A nanobody against a helical patch of an arginine repressor

An aspartate sat on a helix of the target, an arginine repressor from Acidobacteriota, with leucines and alanines beside it and a lysine farther along. The starting nanobody was modelled across this partly charged, partly greasy surface. Every structure and outcome here was computed, and none has been checked at the bench.

The target: MNLDEAILSHLSRRPITEQADLLALLKTEGYDLTLSTLSRHFKKLNVRKEDGRYQRMRPAAVPTHPFTLQKVPPILIVVKTTPGFAQPMALALDQAALPSLAGTIAGDDTIFLAPREAALLDRLEQEVRGRLAMGL

The starting nanobody: EVQLQASGGGLVQPGGSLRLSCAASGILVSSAPMSWYRQAPGKQREVVATILISGGPYYQDSVEGRFTISRDMAKNTVYLQMNSLKPEDTAVYFCNALGVGPDVDEYWGQGTQVTVSS

Predicted structure:
């Protein structure tokens, strides 16, 4: 079981209110890490302390909102969706770690996405379409 | 400076009981996860029981139902109540605290010998 799976497993099985408690549980399972390393994994996994306990905060589900996608060569993809849902959709796309994605900007109903380089525009389109079709 | 002083070991017959104590200074037992480890001759040190800051205990499978970890905040002490002792429980028992800081600091007490023999 990798470290991220172990973290999420403990968080799902019981309320964890202190990072040190989770670290103690991980160390009893043979993981050797620091609190700073654990904190970095929390950021990666979108884990925050909410209602007095650490839990994974899920970005809003994308597949329940219709969208259109248009490439604007050489370096832009425009996604339009339901008003109010562009920002959570963009956050989910950023967190999906798409290989070709440099970043997003989101308004209320519109997301601008940039590939890491212009040659990746078509690949980024495929990654974004695939991710939105599967849900986030 | 954090210091952990383990005591309460001894020689006991199978089926007997012992209570180990870990008196802490320089750290509050309520503010750090506290654990008991044991090491039998020729074996690696293994966790026996852990009490979390939240108070929820964890036990190694071989001792669950027989051992109880607890703490007394007024005395700043962690206990391991060991019942129904078996020869397999023979080991040096160590108290451990997982300190708070930017990096995890482990603090260890000196061991206390527990011997279970018929």
């Amino acid at each position: 079981m990798n470290l991220d799976e172990a973290i999420l497993s403990h968080l799902s099985r019981r309320p964890i209110t202190e990072q040190a408690d989770l670290l103690a549980l991980l160390k009893t399972e043979g993981y050797d890490l620091t609190l700073s390393t654990l904190s970095r994994h929390f950021k990666k996994l979108n884990v925050r302390k909410e209602d007095g306990r650490y839990q994974r905060m899920r970005p809003a589900a994308v597949p329940t909102h219709p969208f259109t996608l248009q490439k604007v060569p050489p370096i832009l993809i425009v996604v339009k969706t339901t008003p109010g849902f562009a920002q959570p959709m963009a956050l989910a796309l950023d967190q999906a770690a798409l290989p070709s994605l440099a970043g997003t900007i989101a308004g209320d109903d519109t997301i601008f996405l940039a590939p890491r380089e212009a040659a990746l525009l078509d690949r980024l389109e495929q990654e974004v379409r695939g991710r939105l079709a599967m849900g986030l | 400076e954090v210091q952990l002083q383990a005591s309460g070991g001894g020689l006991v017959q199978p089926g007997g009981s012992l209570r180990l104590s870990c008196a802490a200074s320089g750290i509050l037992v309520s503010s750090a996860p506290m654990s008991w480890y044991r090491q039998a001759p020729g074996k690696q040190r293994e966790v026996v029981a852990t009490i979390l800051i939240s108070g929820g205990p964890y036990y190694q499978d071989s001792v669950e139902g027989r051992f109880t970890i607890s703490r007394d905040m007024a005395k700043n002490t962690v206990y391991l109540q060991m019942n129904s002792l078996k020869p397999e429980d023979t080991a040096v028992y160590f108290c451990n605290a997982l300190g708070v800081g930017p990096d995890v600091d482990e603090y260890w007490g000196q061991g206390t010998q527990v011997t279970v023999s018929s």

Numbering runs sequentially along each chain, not by an antibody scheme. In the starting model, the binder's CDR2 surrounded that aspartate, Asp21, with Leu52 and Ile53 lying against it and Ile53 and Ser54 making backbone hydrogen bonds to it. In CDR3, Leu98 rested on the target's Leu23, Ala24 and Lys27. The binder's Pro33, in CDR1, covered the target's Ala20 and Ala24, and framework Val47 met the target's Thr28. Each mutant was made from, and compared with, the best design so far, the incumbent.

The binder with L98K was a weaker predicted hit than the incumbent. Leucine had covered the target's Leu23, Ala24 and Lys27, whereas the mutant could not be placed reliably. A positive charge next to Lys27 was probably unwelcome.

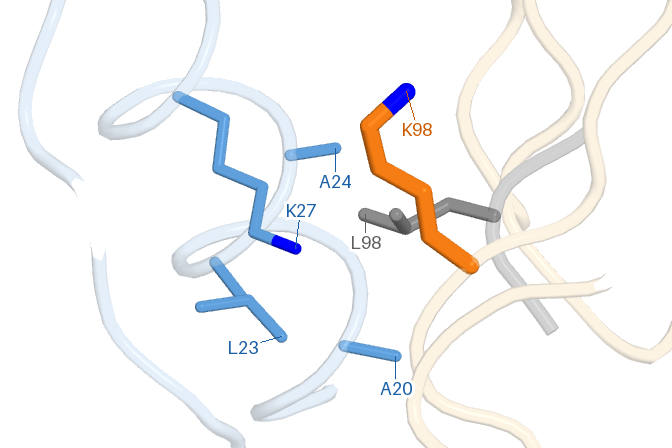
L98K is shown with the old side chain in gray, the new one in orange, and the target's Ala20, Leu23, Ala24 and Lys27 in blue. Only one of the repeated predictions is pictured each time, with dashes for its possible hydrogen bonds; a bond that most other predictions lack is treated as absent in the text.

When L52G, I53Q and P102H went in together, predicted affinity fell sharply. The binder's Leu52 had touched the target's Asp21 and Leu25, and Ile53 its Glu18 and Asp21, while Pro102 had no lasting contact. No dependable pose remained. Losing hydrophobic side chains from CDR2 was a plausible cause, though the changes could not be separated.

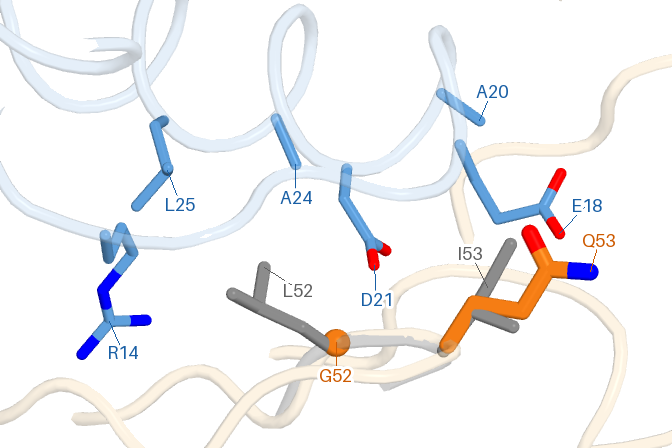
L52G and I53Q are laid onto the earlier pose, near the target's Glu18, Asp21, Ala24 and Leu25.

Swapping in L98E left an about equally good binder in the model, and the incumbent stayed. Glutamate lost leucine's contact with the target's Ala24 but still lay against Leu23 and Lys27, and it formed a salt bridge with the lysine. The ion pair may have paid for the lost hydrophobic contact.

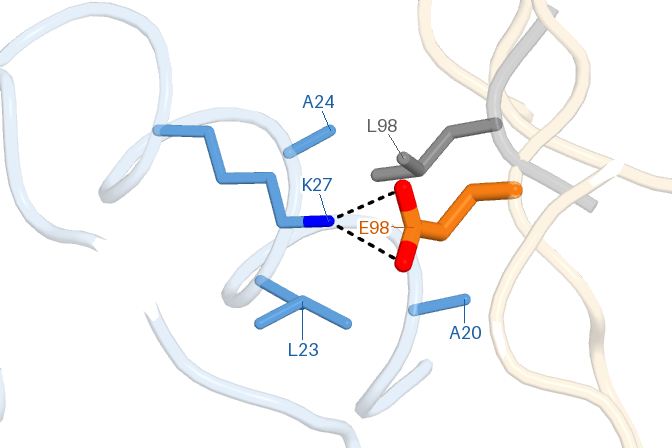
L98E is drawn with the target's Ala20, Leu23, Ala24 and Lys27.

For I53R, the computed verdict was destabilizing for binding. Isoleucine had sat against the target's Glu18 and Asp21, so arginine might have seemed a natural partner, yet the mutant found no convincing pose. Compact shape apparently mattered more here than complementary charge.

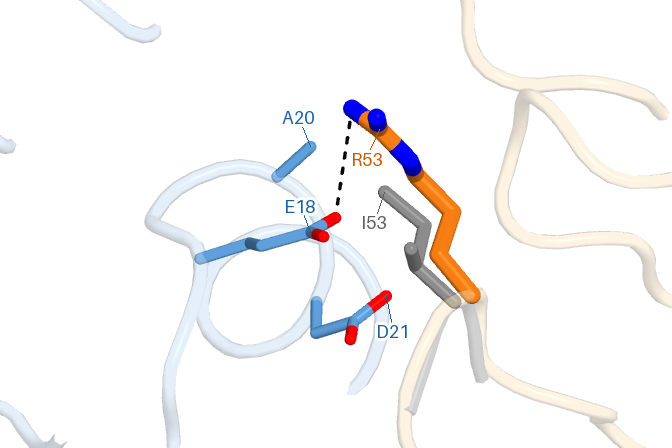
I53R appears beside the target's Glu18, Ala20 and Asp21.

The binder carrying L98W underperformed the incumbent by a wide margin in predicted binding. Leucine's fit against the target's Leu23, Ala24 and Lys27 gave way to an uncertain placement. The rigid indole was probably too large for that stretch of helix.

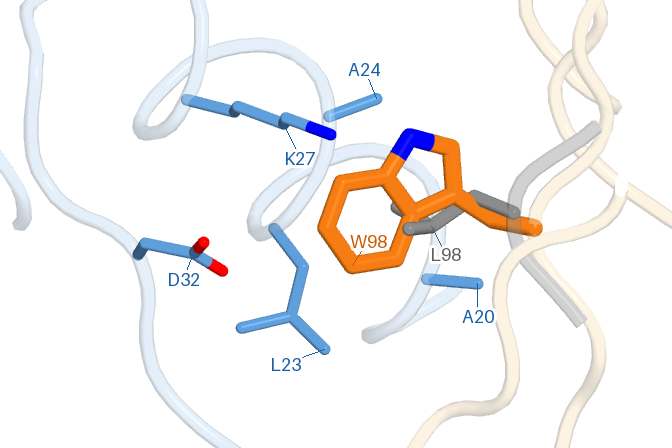
L98W is shown with the target's Leu23, Ala24, Lys27 and Asp32.

L52R pushed predicted binding steeply downward. The binder's leucine had spanned the target's Asp21 and Leu25, and with arginine the model settled on no clear complex. Any attraction to the aspartate seemingly could not replace a nonpolar fit against Leu25.

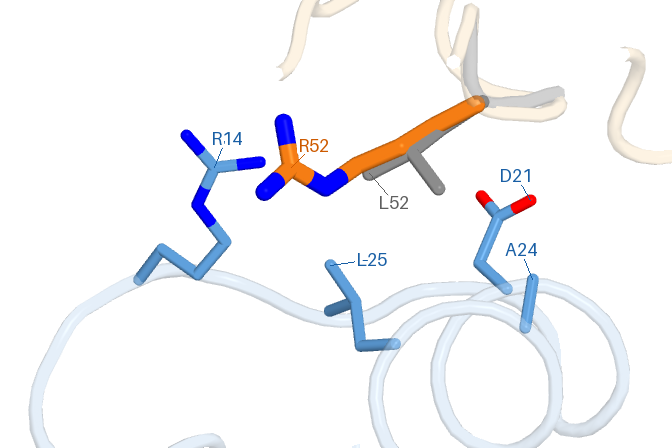
L52R is superimposed on the earlier pose, with the target's Arg14, Asp21, Ala24 and Leu25.

The mutant with I53Y, S54Y and L98Y was a far weaker predicted hit. The original residues had supplied the hydrogen bonds to the target's Asp21 and the cover over Leu23, Ala24 and Lys27, and the mutant had no trustworthy pose. Crowding by the rings would fit the tryptophan result, but no single tyrosine could be blamed.

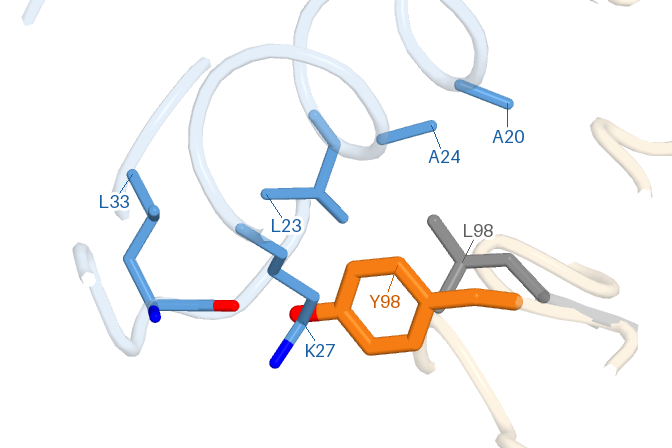
L98Y is laid onto the earlier pose, near the target's Leu23, Ala24, Lys27 and Leu33.

With Y58F in CDR2, predicted affinity roughly held, and the incumbent was kept. Phenylalanine preserved tyrosine's contact with the target's Leu25 and also reached Arg14. The hydroxyl therefore seemed dispensable.

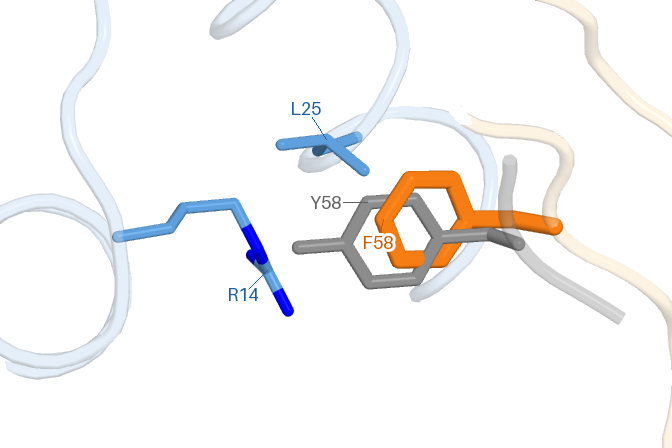
Y58F is drawn with the target's Arg14 and Leu25.

Swapping in P57L gave a stronger predicted binder, which became the incumbent. Proline had only grazed the target's Arg14, leucine made no persistent contact, and the binder's neighbouring Tyr58 lost its hold on the target's Leu25. The contacts did not explain the gain, although removing proline may have let the CDR2 backbone relax.

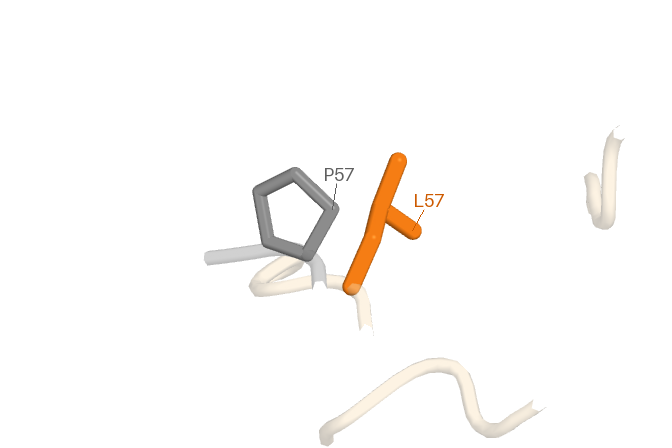
P57L is shown with no target residue near enough to draw.

L52V was computed to be strongly destabilizing for binding. Leucine's contacts with the target's Asp21 and Leu25 were replaced by no reliable pose at all. Valine is also hydrophobic, but shorter and branched closer to the backbone. Taken with the arginine result, this suggested a need for leucine's particular reach and shape.

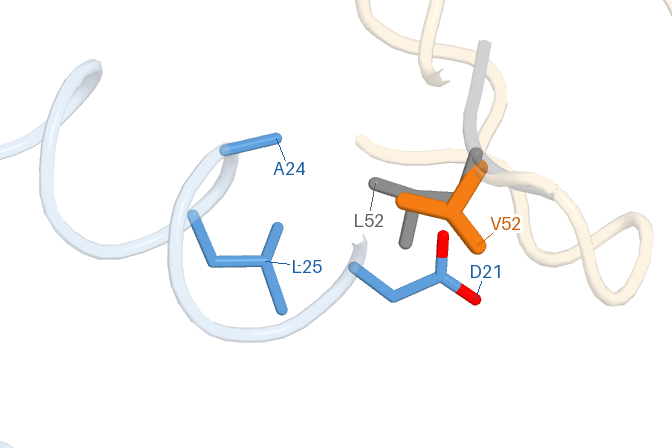
L52V appears with the target's Asp21, Ala24 and Leu25.

The binder carrying V100I about matched the incumbent in predicted binding and was not kept. This CDR3 valine had touched the target's Leu35, whereas isoleucine held no consistent contact. That contact was probably worth little.

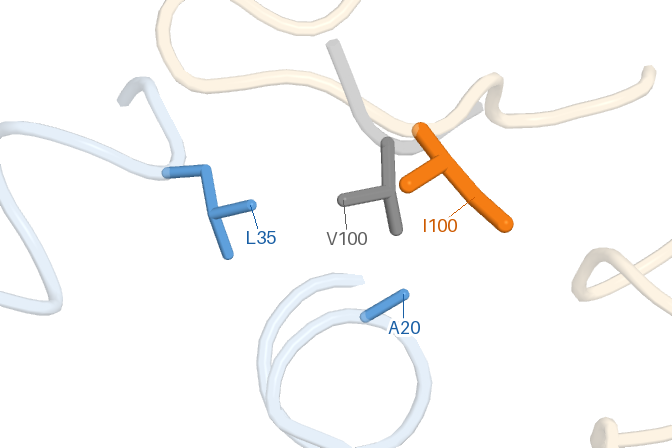
V100I is shown near the target's Ala20 and Leu35.

Y58W pushed predicted binding upward and was carried forward. In the incumbent, the binder's Tyr58 had rested on the target's Thr28, and tryptophan kept that contact while regaining Leu25. The broader ring presumably covered more of the helix's nonpolar surface.

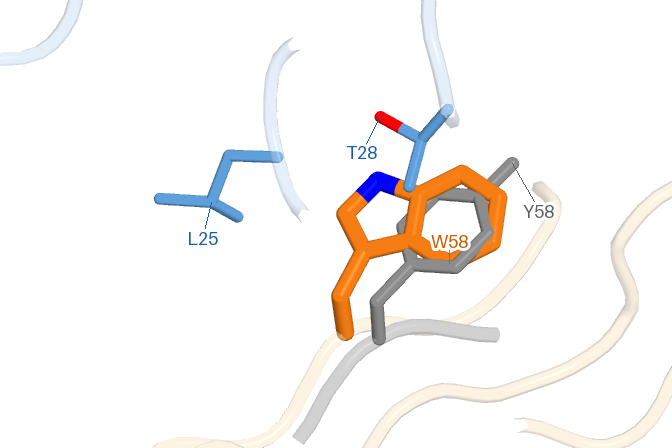
Y58W is drawn with the target's Leu25 and Thr28.

The binder with I53L was a weaker predicted hit than the incumbent. Like isoleucine, leucine touched the target's Glu18 and Asp21 and kept the backbone hydrogen bond to Asp21, so the contacts offered no explanation. Isoleucine's branching, which arginine also lacks, may have suited the loop better.

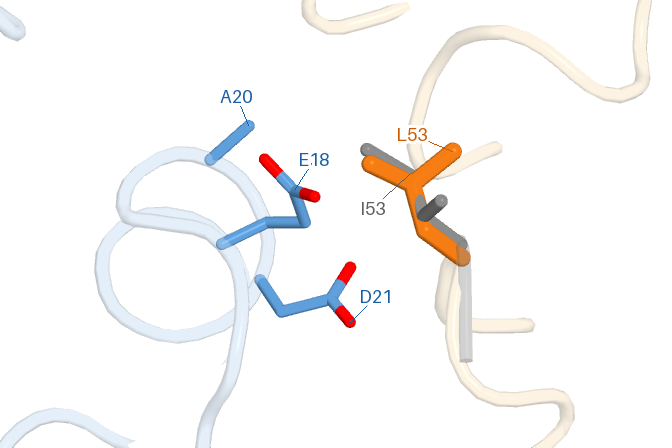
I53L appears with the target's Glu18, Ala20 and Asp21.

When S54K was put into the binder, predicted affinity fell. Lysine reached the target's Glu18 and formed a salt bridge, but serine's backbone hydrogen bond to Asp21 disappeared. An exposed ion pair on a flexible side chain was apparently a poor trade for that bond.

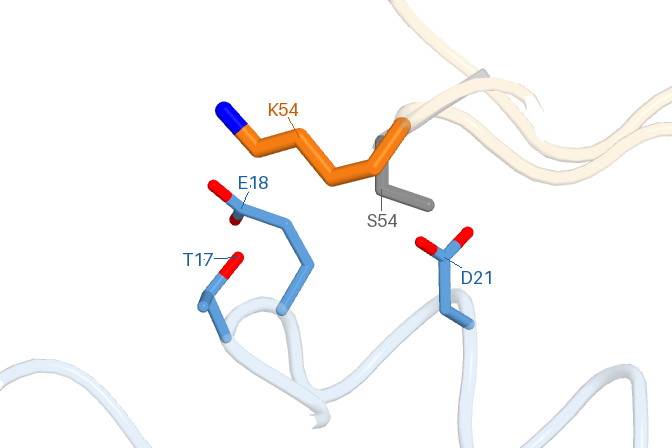
S54K is shown with the target's Thr17, Glu18 and Asp21.

Swapping in I53Y and E106Y left a much weaker predicted binder. Ile53 had lain against the target's Glu18 and Asp21, and Glu106, in CDR3, had formed a salt bridge with the target's Lys27. The mutant could not be positioned with any certainty. A bulky ring in CDR2, the lost charge, or both could have been responsible.

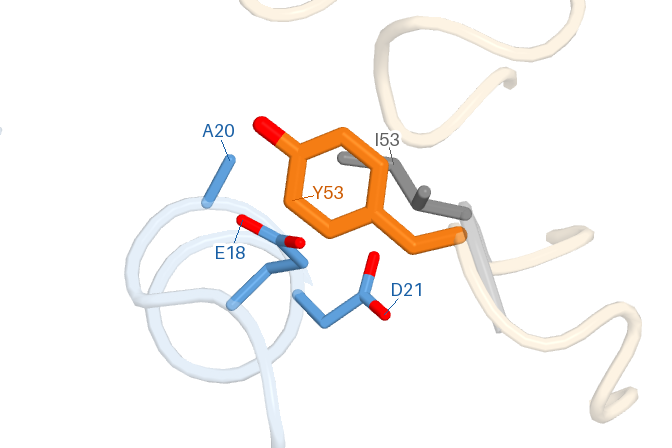
I53Y is superimposed on the earlier pose, beside the target's Glu18, Ala20 and Asp21.

The pair L28T and P102D was computed to be stabilizing for binding, and both changes were kept. The binder's position 28, in CDR1, had no regular target contact before or after. In CDR3, Asp102 just brushed the target's Leu35, where proline had made no stable contact. So little contact did not account for the gain, and neither change could be credited alone.

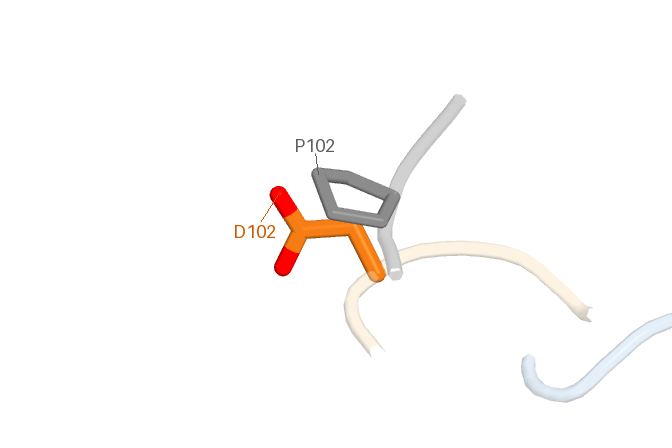
P102D is shown without target residues, none being close enough to draw.

The binder carrying G99R, G101T and E106D outperformed the incumbent in predicted binding and replaced it. Position 99 still had no sustained target contact, position 101 still skimmed the target's Leu35, and Asp106 retained the salt bridge to Lys27. Elsewhere, the binder's Leu57 gained a backbone hydrogen bond to the target's Arg14, while Val104 lost contact with the target's Thr34. Replacing the glycines may have stiffened CDR3, but no change was tested separately.

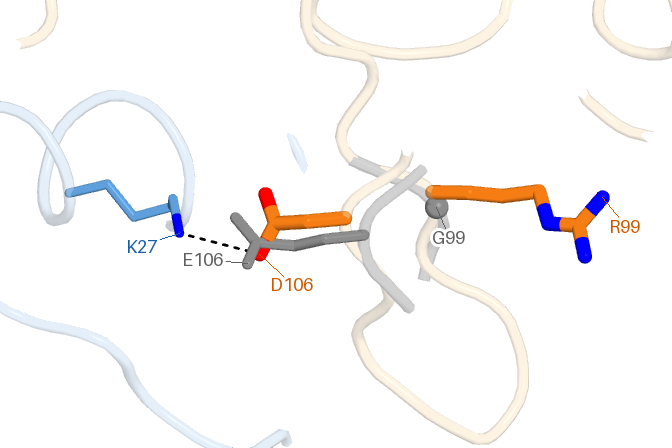
E106D and G99R are drawn with the target's Lys27.

That mutant was the best of the run, with a confidently modelled interface and far better predicted binding than the start. It carried L28T, P57L, Y58W, G99R, G101T, P102D and E106D.

Its sequence: EVQLQASGGGLVQPGGSLRLSCAASGITVSSAPMSWYRQAPGKQREVVATILISGGLWYQDSVEGRFTISRDMAKNTVYLQMNSLKPEDTAVYFCNALRVTDDVDDYWGQGTQVTVSS

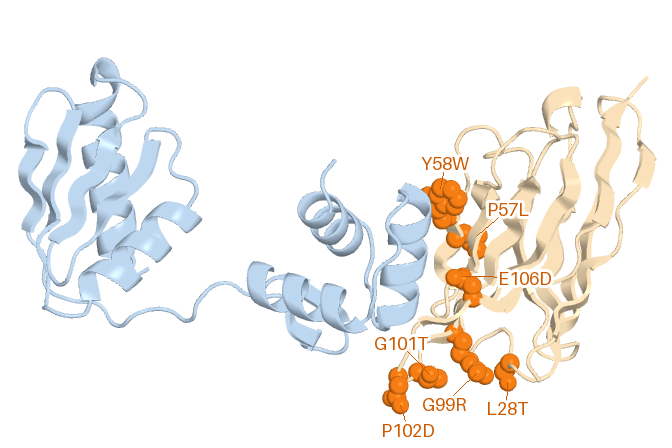
The final complex is shown with the target in pale blue, the binder in pale orange, and side chains that differ from the start as orange spheres.

The predictions favored a CDR2 fitted closely around the target's Asp21, with leucine at 52 reaching Leu25, isoleucine at 53, and serine at 54 preserving its backbone hydrogen bond. They preferred the broad ring of tryptophan at binder position 58, over the target's Leu25 and Thr28, and leucine to proline at 57. Facing the target's Leu23 and Lys27, binder position 98 did about equally well with leucine or glutamate, and the best design kept an acid at 106 paired with that lysine. What the models argued against was a positive charge at binder positions 52, 53, 54 or 98, despite the target acids near CDR2, along with a bulky ring at 98 and even conservative changes at 52 and 53.